# Side-chain substitutions in a minibinder against a SET domain methyltransferase

A phenylalanine on a strand of the target, a SET domain-containing protein-lysine N-methyltransferase, lies among several isoleucines and meets a 66-residue minibinder. All structures and effects described here come from structure prediction, with no binding measured.

Target: MDVSTYISQKGKKGAKSKIEGRGLLAVKPIKKGEIVAIKGGHIIDWETLKKHEKLIGASYLQIADDFILAPLTKSEIDKVMMFLNHSCSPNVGVRGEITFVAMRDIKAGEELTIDYAMIDDNNYRMKCSCGARNCRKVVTGKDWKRKDLQRKYGNYFSTFLLAKIKREK

Starting binder: MKPLFPEYKFSNEKSYRKLLYVMKSRFYALLKETKDDNPEAYKFSLEILKELDKQIKKSLKKEKKK

Predicted complex (target, then binder):
């Protein structure tokens, strides 16, 4: 059976992004705290991700130390993708594991973005071209460890990262 | 729309089940938040909860067959 992702009616996925490729755009105003997406997919482990690496690529969401949400067939990729691009000045954060919420009021026409620091604890690494004034230039799967980002994002980290942050304090 | 977490065999079934229980708690709270003002998210959250219950039952059944 096919899996899918819930996207708010106030969002339009797959539109051209000013950051990279396709993105998620606000087509109506979104208030702080509103749900913008609930990610679907198959729950898999890192071993299974490695086996499907060519198919999945970067189209996964880490939800715990050992578990990831991902598509497992080509037809599922667009159905489960949020098209939620990285920005070093994001407007979306995480509630729980798979629920994404506005961190501030968002105007129609803005791209919805997340800082991947709020979702990754892995070996992920990329050059960042988000265009933000505070751009880190390189985004890694260990950015959650940065104290400035912990202060900036507060409780908007995925739950498994919040637990790690609390243990290190 | 019906989100699915298809059956998958994991090397650490207890950790998987723990994750499912945590997610169940999250989505039960999300139902309460969305019931009156976000019917599409409410409906999606109900489907996730149904699937989580199914996966928890399957996970427990795997352990019993041991």
């Amino acid at each position: 059976m096919d899996v899918s992702t819930y996207i708010s009616q106030k969002g339009k996925k797959g539109a051209k992004s000013k950051i990279e490729g396709r993105g998620l755009l606000a087509v109506k105003p979104i208030k702080k705290g509103e749900i913008v997406a609930i990610k679907g997919g198959h729950i898999i482990d890192w071993e299974t991700l490695k086996k499907h690496e060519k198919l999945i690529g970067a189209s996964y969401l880490q939800i715990a130390d050992d578990f990831i949400l991902a598509p497992l067939t080509k037809s599922e990729i667009d159905k489960v993708m949020m098209f939620l691009n990285h920005s070093c000045s994001p407007n979306v954060g995480v509630r729980g594991e798979i629920t994404f919420v506005a961190m501030r009021d968002i105007k129609a026409g803005e791209e919805l973005t997340i800082d991947y620091a709020m979702i990754d604890d892995n070996n992920y690494r990329m050059k960042c071209s988000c265009g933000a004034r505070n751009c880190r230039k390189v985004v890694t799967g260990k950015d959650w460890k940065r104290k400035d980002l912990q202060r900036k994002y507060g409780n908007y980290f995925s739950t498994f990262l919040l637990a790690k942050i609390k243990r290190e304090k | 729309m019906k989100p699915l977490f298809p059956e998958y065999k994991f090397s650490n079934e207890k950790s998987y089940r723990k994750l499912l229980y945590v997610m169940k708690s999250r989505f039960y709270a999300l139902l309460k938040e969305t019931k009156d003002d976000n019917p599409e998210a409410y409906k999606f959250s109900l489907e996730i909860l149904k699937e989580l219950d199914k996966q928890i039952k399957k996970s427990l059944k795997k352990e019993k067959k041991k």

The binder's first helix lays Tyr16, Leu19, Met23 and Phe27 across target Phe67, Ile43, Ile63, Ile98 and Ile38. Its second helix faces target Ser4, Thr5, Tyr6 and Gln9. Each design is made from, and compared with, the best so far, called the parent.

## 1. Positions 16, 22, 23 and 26

Relative to the parent, a design changing tyrosine 16 to valine, valine 22 to asparagine, methionine 23 to tyrosine and arginine 26 to alanine is predicted to bind far worse. The binder shifts, and Val16 keeps target Phe67 but loses Ile43. The other substituted positions disengage, giving up packing on target Ile98 and a salt bridge to Glu97. The loss cannot be assigned to one substitution.

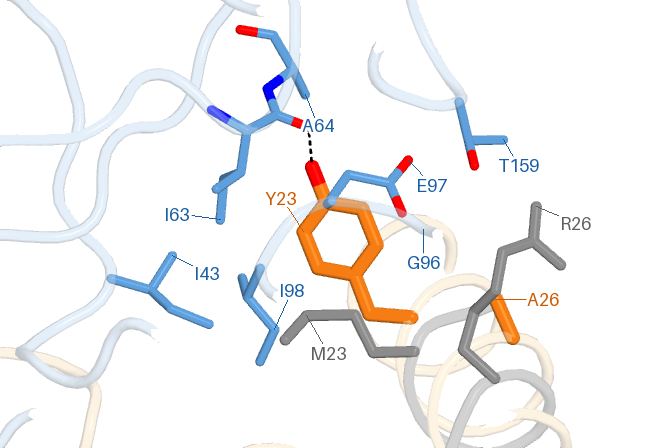
Methionine 23 to tyrosine and arginine 26 to alanine near target Glu97 and Ile98, with old side chains gray, new ones orange and target residues blue. Throughout, dashed lines are the polar contacts of just the one model drawn; the text follows the consensus of the predictions, so the two can differ.

## 2. Position 48

With isoleucine 48 changed to phenylalanine, binding drops, per the model. This second-helix position trades glancing contact with target Ile38 and Ile98 for equally light contact with Gly40, Gly41 and Leu69. Binder Arg26 also loses its hydrogen bond to target Thr159, suggesting that the ring disturbs the interface without finding a pocket.

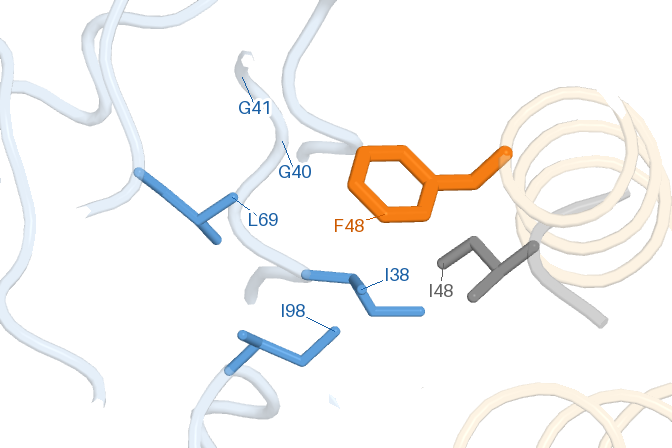
Isoleucine 48 to phenylalanine, with target Ile38, Gly40, Gly41, Leu69 and Ile98.

## 3. Positions 8, 23, 27 and 44

If the binder changes tyrosine 8 to alanine, methionine 23 to leucine, phenylalanine 27 to leucine and phenylalanine 44 to asparagine, the complex is predicted to form less readily. Ala8 and both leucines only graze the target. Phe44 covers target Ser4, Thr5, Tyr6 and Ile38 in the parent, whereas Asn44 retains just Tyr6. Thinner packing at all these sites is a plausible cause.

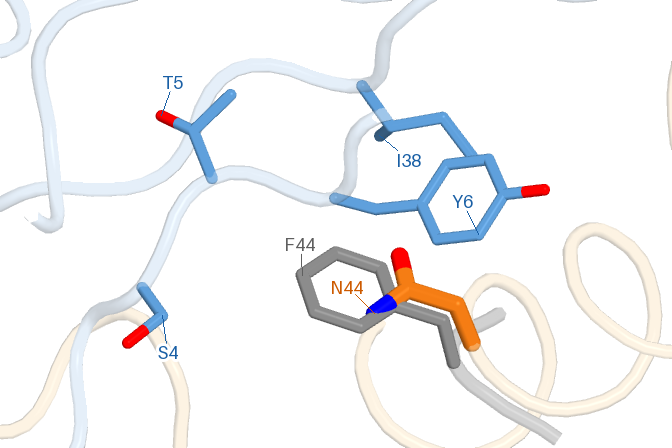
Phenylalanine 44 to asparagine, with target Ser4, Thr5, Tyr6 and Ile38.

## 4. Position 33

For glutamate 33 to aspartate, predicted binding stays about where it was. The shorter acid, on the first helix, still forms a salt bridge with target Arg95, so either length appears adequate. The parent is retained.

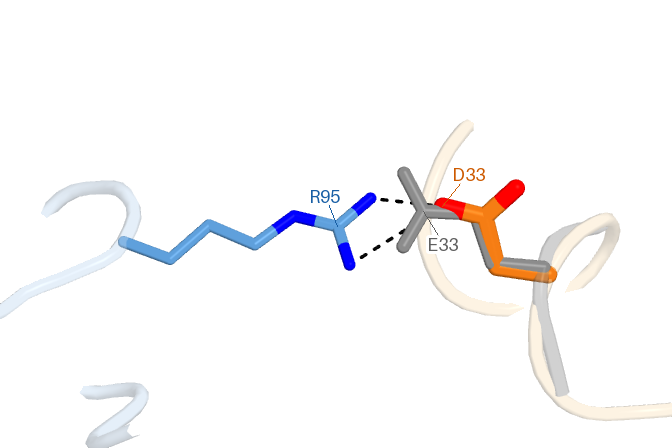
Glutamate 33 to aspartate, with target Arg95.

## 5. Position 16

Relative to the parent, the design changing tyrosine 16 to histidine is expected to bind far worse. Like valine earlier, histidine keeps target Phe67 but loses Ile43, and the binder shifts. This isolated substitution suggests that a large ring is needed to span both hydrophobic side chains.

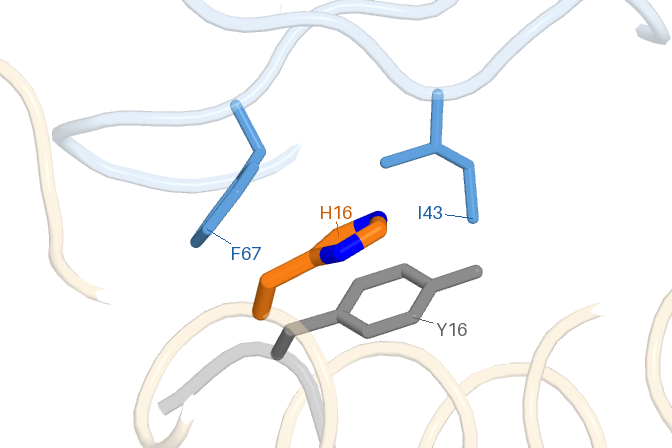
Tyrosine 16 to histidine, with target Ile43 and Phe67.

## 6. Positions 3, 6, 33 and 44

With proline 3 changed to lysine, proline 6 to asparagine, glutamate 33 to leucine and phenylalanine 44 to serine, modelled binding drops. The loop prolines make little contact to begin with. Leu33 cannot pair with target Arg95, and Ser44, like asparagine, reaches only target Tyr6. Either loss could contribute.

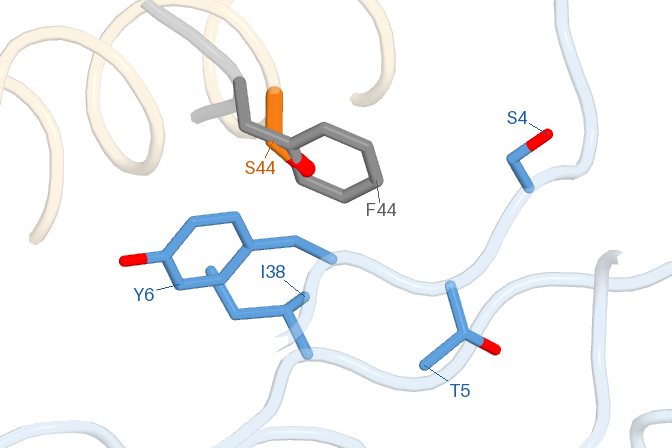
Phenylalanine 44 to serine, with target Ser4, Thr5, Tyr6 and Ile38.

## 7. Positions 8, 19, 40 and 44

If the binder changes tyrosine 8 to phenylalanine, leucine 19 to phenylalanine, glutamate 40 to tyrosine and phenylalanine 44 to tryptophan, the complex is expected to form far less readily. The model cannot place this binder reliably, so its contacts offer no explanation. Enlarging several interface residues may cause crowding, and the substitution at 40 removes the acid that hydrogen bonds to target Gln9.

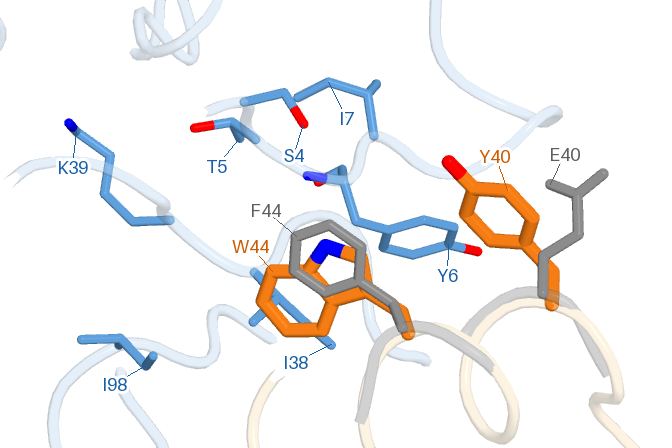
Phenylalanine 44 to tryptophan and glutamate 40 to tyrosine, laid onto the parent's pose near target Ser4, Thr5, Tyr6 and Ile38.

## 8. Position 26

For arginine 26 to glutamate, predicted binding gets better. Arginine forms a salt bridge with target Glu97 and a hydrogen bond to Thr159. Glutamate instead hydrogen bonds to the backbone of target Glu97, Ile98 and Thr99 and to the Thr99 side chain. A carboxylate suits a run of backbone NH groups, which likely outweighs the lost charge pair. The binder shifts, bringing its Met23 onto target Ile43 and Leu69. This design becomes the parent.

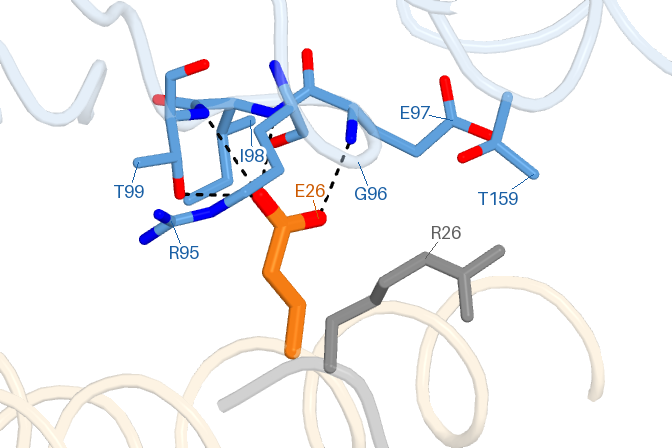
Arginine 26 to glutamate, with target Gly96, Glu97, Ile98, Thr99 and Thr159.

## 9. Positions 4, 23, 33 and 45

Relative to the new parent, a design changing leucine 4 to phenylalanine, methionine 23 to isoleucine, glutamate 33 to lysine and serine 45 to threonine is predicted to bind far worse. Phe4 reaches target Ile43 and Leu69, which Met23 covers in the parent, while Ile23 makes only faint contact. Lys33 gives up target Arg95 for Ile35 and the Gly33 backbone, and Thr45 changes little. The new contacts apparently do not offset the losses.

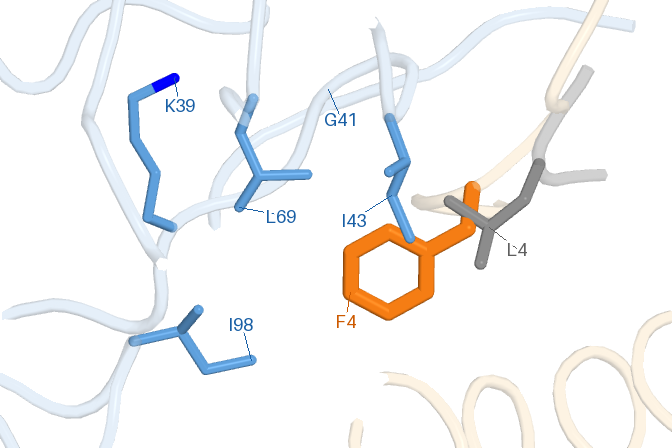
Leucine 4 to phenylalanine, with target Ile43 and Leu69.

## 10. Position 19

With leucine 19 changed to phenylalanine, binding drops, per the model. The ring keeps target Ile63 and Phe67 but exchanges Ile43 for Ala64. Binder Met23 moves from target Ile43 and Leu69 to Ile98. The bulkier side chain may fit this hydrophobic patch less well.

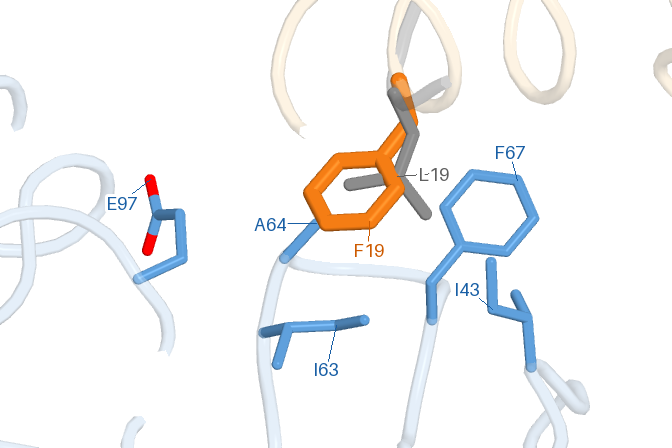
Leucine 19 to phenylalanine, with target Ile43, Ile63, Ala64 and Phe67.

## 11. Positions 10, 19, 34 and 44

If the binder changes phenylalanine 10 to tyrosine, leucine 19 to phenylalanine, threonine 34 to serine and phenylalanine 44 to tryptophan, the complex is predicted to form far less readily. In a shifted pose, Phe19 loses target Ile43 and Phe67, Trp44 loses Ile38, and Tyr10 loses Asp45. Ser34 makes no lasting contact, and binder Glu40 no longer hydrogen bonds to target Gln9. Phe19 is unfavorable alone, but the others may add to the cost.

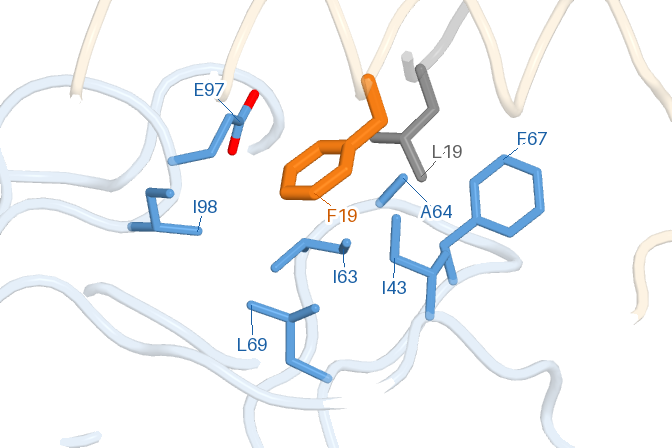
Leucine 19 to phenylalanine, with target Ile43, Ile63, Phe67 and Glu97.

## 12. Position 22

For valine 22 to threonine, predicted binding is essentially unchanged, and the parent is retained. Both similarly sized side chains only brush target Glu97. The binder shifts, and its Leu19 and Met23 leave target Ile43 much as in design 10, so that rearrangement alone does not explain the cost of Phe19.

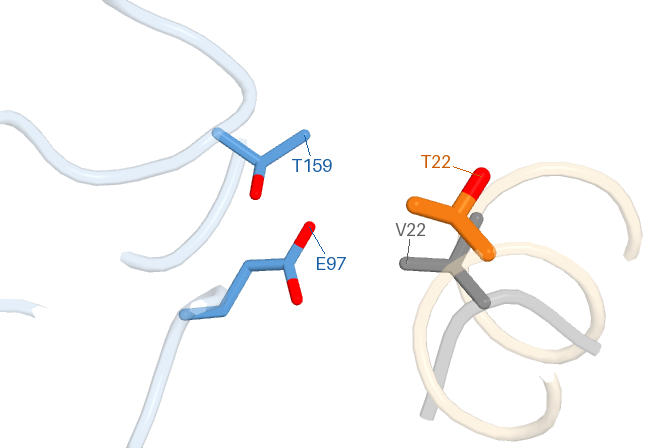
Valine 22 to threonine, with target Glu97 and Thr159.

## 13. Position 48

Relative to the parent, the design changing isoleucine 48 to arginine is predicted to bind better. Isoleucine has no stable target contact in this parent, and arginine merely skims target Val3 and Gly41 as the pose shifts. These contacts do not explain the gain, although a flexible polar residue may suit the interface edge better than isoleucine or phenylalanine. This design becomes the parent.

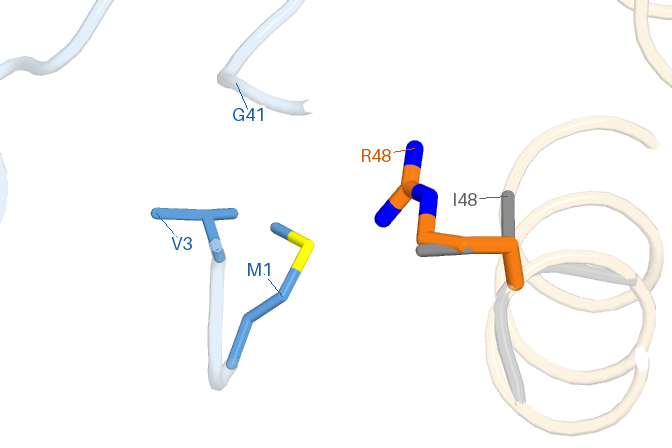
Isoleucine 48 to arginine, with target Met1, Val3 and Gly41.

## 14. Positions 7, 8, 9 and 11

With glutamate 7 changed to asparagine, tyrosine 8 to phenylalanine, lysine 9 to arginine and serine 11 to lysine, modelled binding holds steady. None of these loop positions consistently touches the target in the parent. Only Phe8 gains contact, against target Ile44 and Thr48, without evident benefit. The parent is retained.

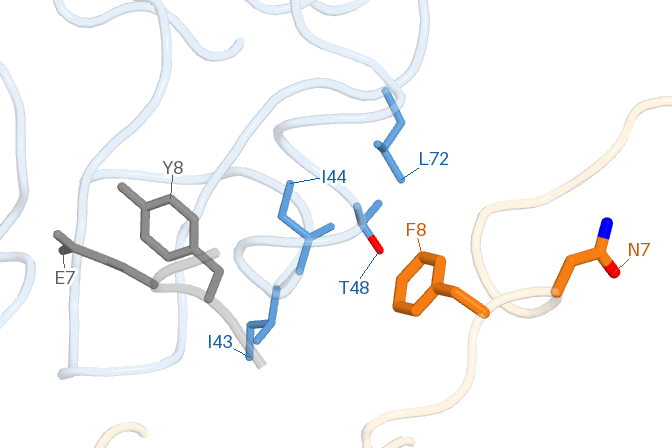
Tyrosine 8 to phenylalanine and glutamate 7 to asparagine, with the parent laid onto the new pose near target Ile43, Ile44, Thr48 and Leu72.

## 15. Positions 4, 8, 10 and 48

If the binder changes leucine 4 to isoleucine, tyrosine 8 to isoleucine, phenylalanine 10 to histidine and arginine 48 to lysine, the complex is expected to form about as readily. The isoleucines lightly touch target Leu72 and Phe67, while His10 gives up packing on Asp45. Lys48 hydrogen bonds to the backbone of target Asp2 and Ser4, consistent with a long basic residue suiting this position. The parent is retained.

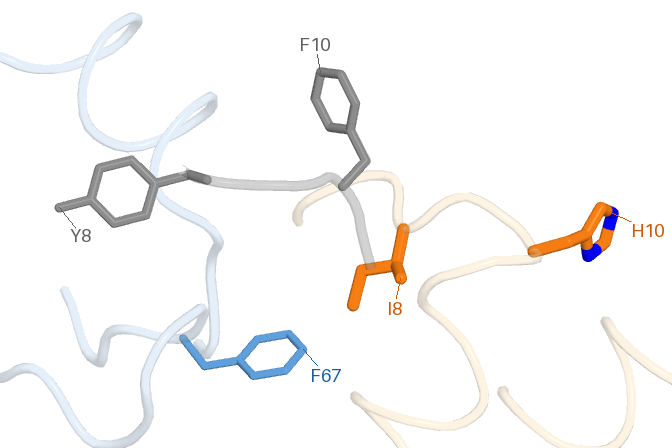
Tyrosine 8 to isoleucine and phenylalanine 10 to histidine, with the parent laid onto the new pose near target Phe67.

## 16. Positions 5, 19, 26 and 33

For phenylalanine 5 to isoleucine, leucine 19 to phenylalanine, glutamate 26 to serine and glutamate 33 to arginine, predicted binding gets far worse. Ser26 hydrogen bonds only to target Glu97, abandoning the backbone network, and Arg33 loses the salt bridge to target Arg95. Phe19 keeps its hydrophobic contacts this time, and position 5 stays unengaged. Removing both acids is a likely contributor, though neither change is isolated.

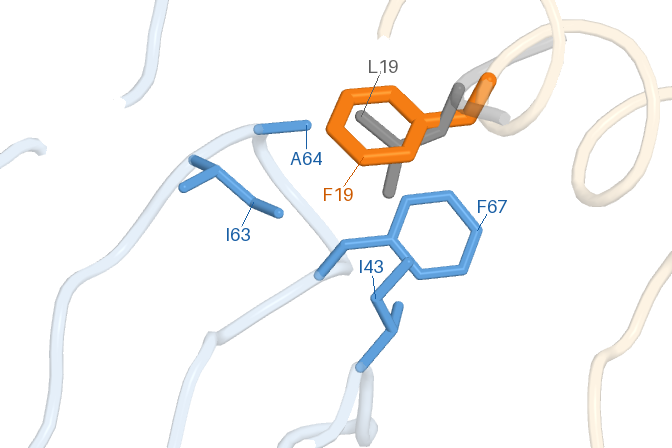
Leucine 19 to phenylalanine, with target Ile43, Ile63, Ala64 and Phe67.

## 17. Positions 4, 12, 27 and 44

Relative to the parent, a design changing leucine 4 to glutamate, asparagine 12 to methionine, phenylalanine 27 to tyrosine and phenylalanine 44 to tyrosine is expected to bind better. Met12 rests against target Asp45, Asp66 and Phe67, where asparagine only grazes Phe67. Tyr44 preserves the phenylalanine's packing and adds a hydrogen bond to the target Ser4 backbone. Tyr27 keeps target Ile98 but loses Ile38, and Glu4 makes no stable contact. Binder Glu7 also forms backbone hydrogen bonds with target Asp45 and Thr48. The credit cannot be divided, and all four substitutions are carried forward.

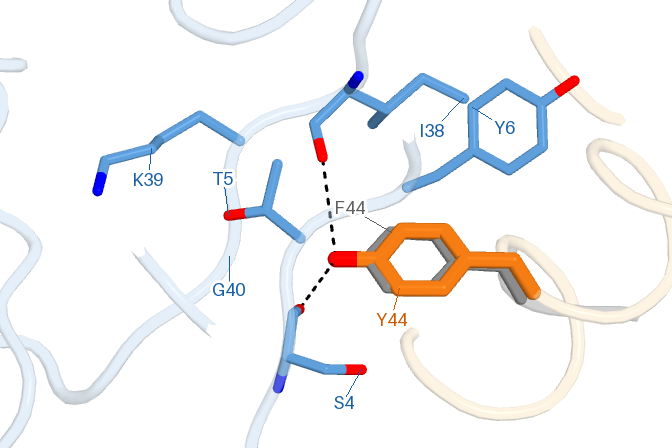
Phenylalanine 44 to tyrosine, with target Ser4, Thr5, Tyr6 and Ile38.

## Final design

Design 17 is the best overall, combining its four substitutions with Glu26 and Arg48. It is predicted to bind far better than the starting binder, with a confidently modelled interface.

Final binder: MKPEFPEYKFSMEKSYRKLLYVMKSEYYALLKETKDDNPEAYKYSLERLKELDKQIKKSLKKEKKK

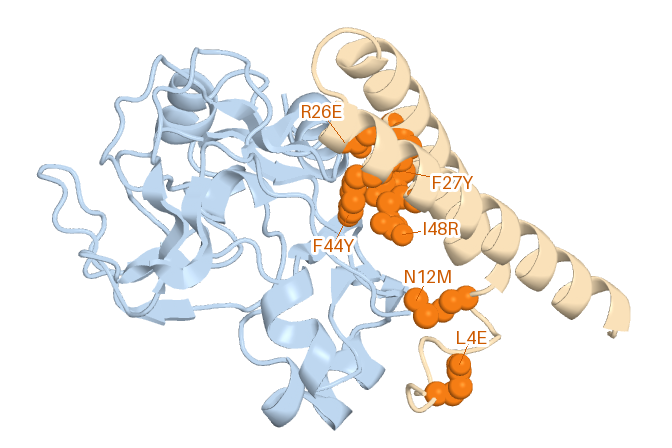
The final complex, with the target pale blue, the binder pale orange and side chains that differ from the start as orange spheres.

## What the target wants from a binder

The predictions favor a hydrophobic first-helix face over target Ile43, Ile63, Phe67 and Leu69: a large ring at binder position 16, leucine at 19 and methionine at 23. They favor glutamate at 26 against the backbone of target residues 97 to 99, and an acid of either length at 33 facing target Arg95.

On the second helix, they favor phenylalanine or tyrosine at 44 over target Ser4, Tyr6 and Ile38, and a long basic residue at 48. Methionine at 12 and tyrosine at 27 are supported only in combination. Position 22 and much of the binder's N-terminal loop appear tolerant.

The models disfavor histidine at 16 and phenylalanine at 19 or 48, each tested alone. Combined substitutions also argue, less directly, against replacing Met23, removing either acid at 26 and 33, or placing a small polar residue or tryptophan at 44.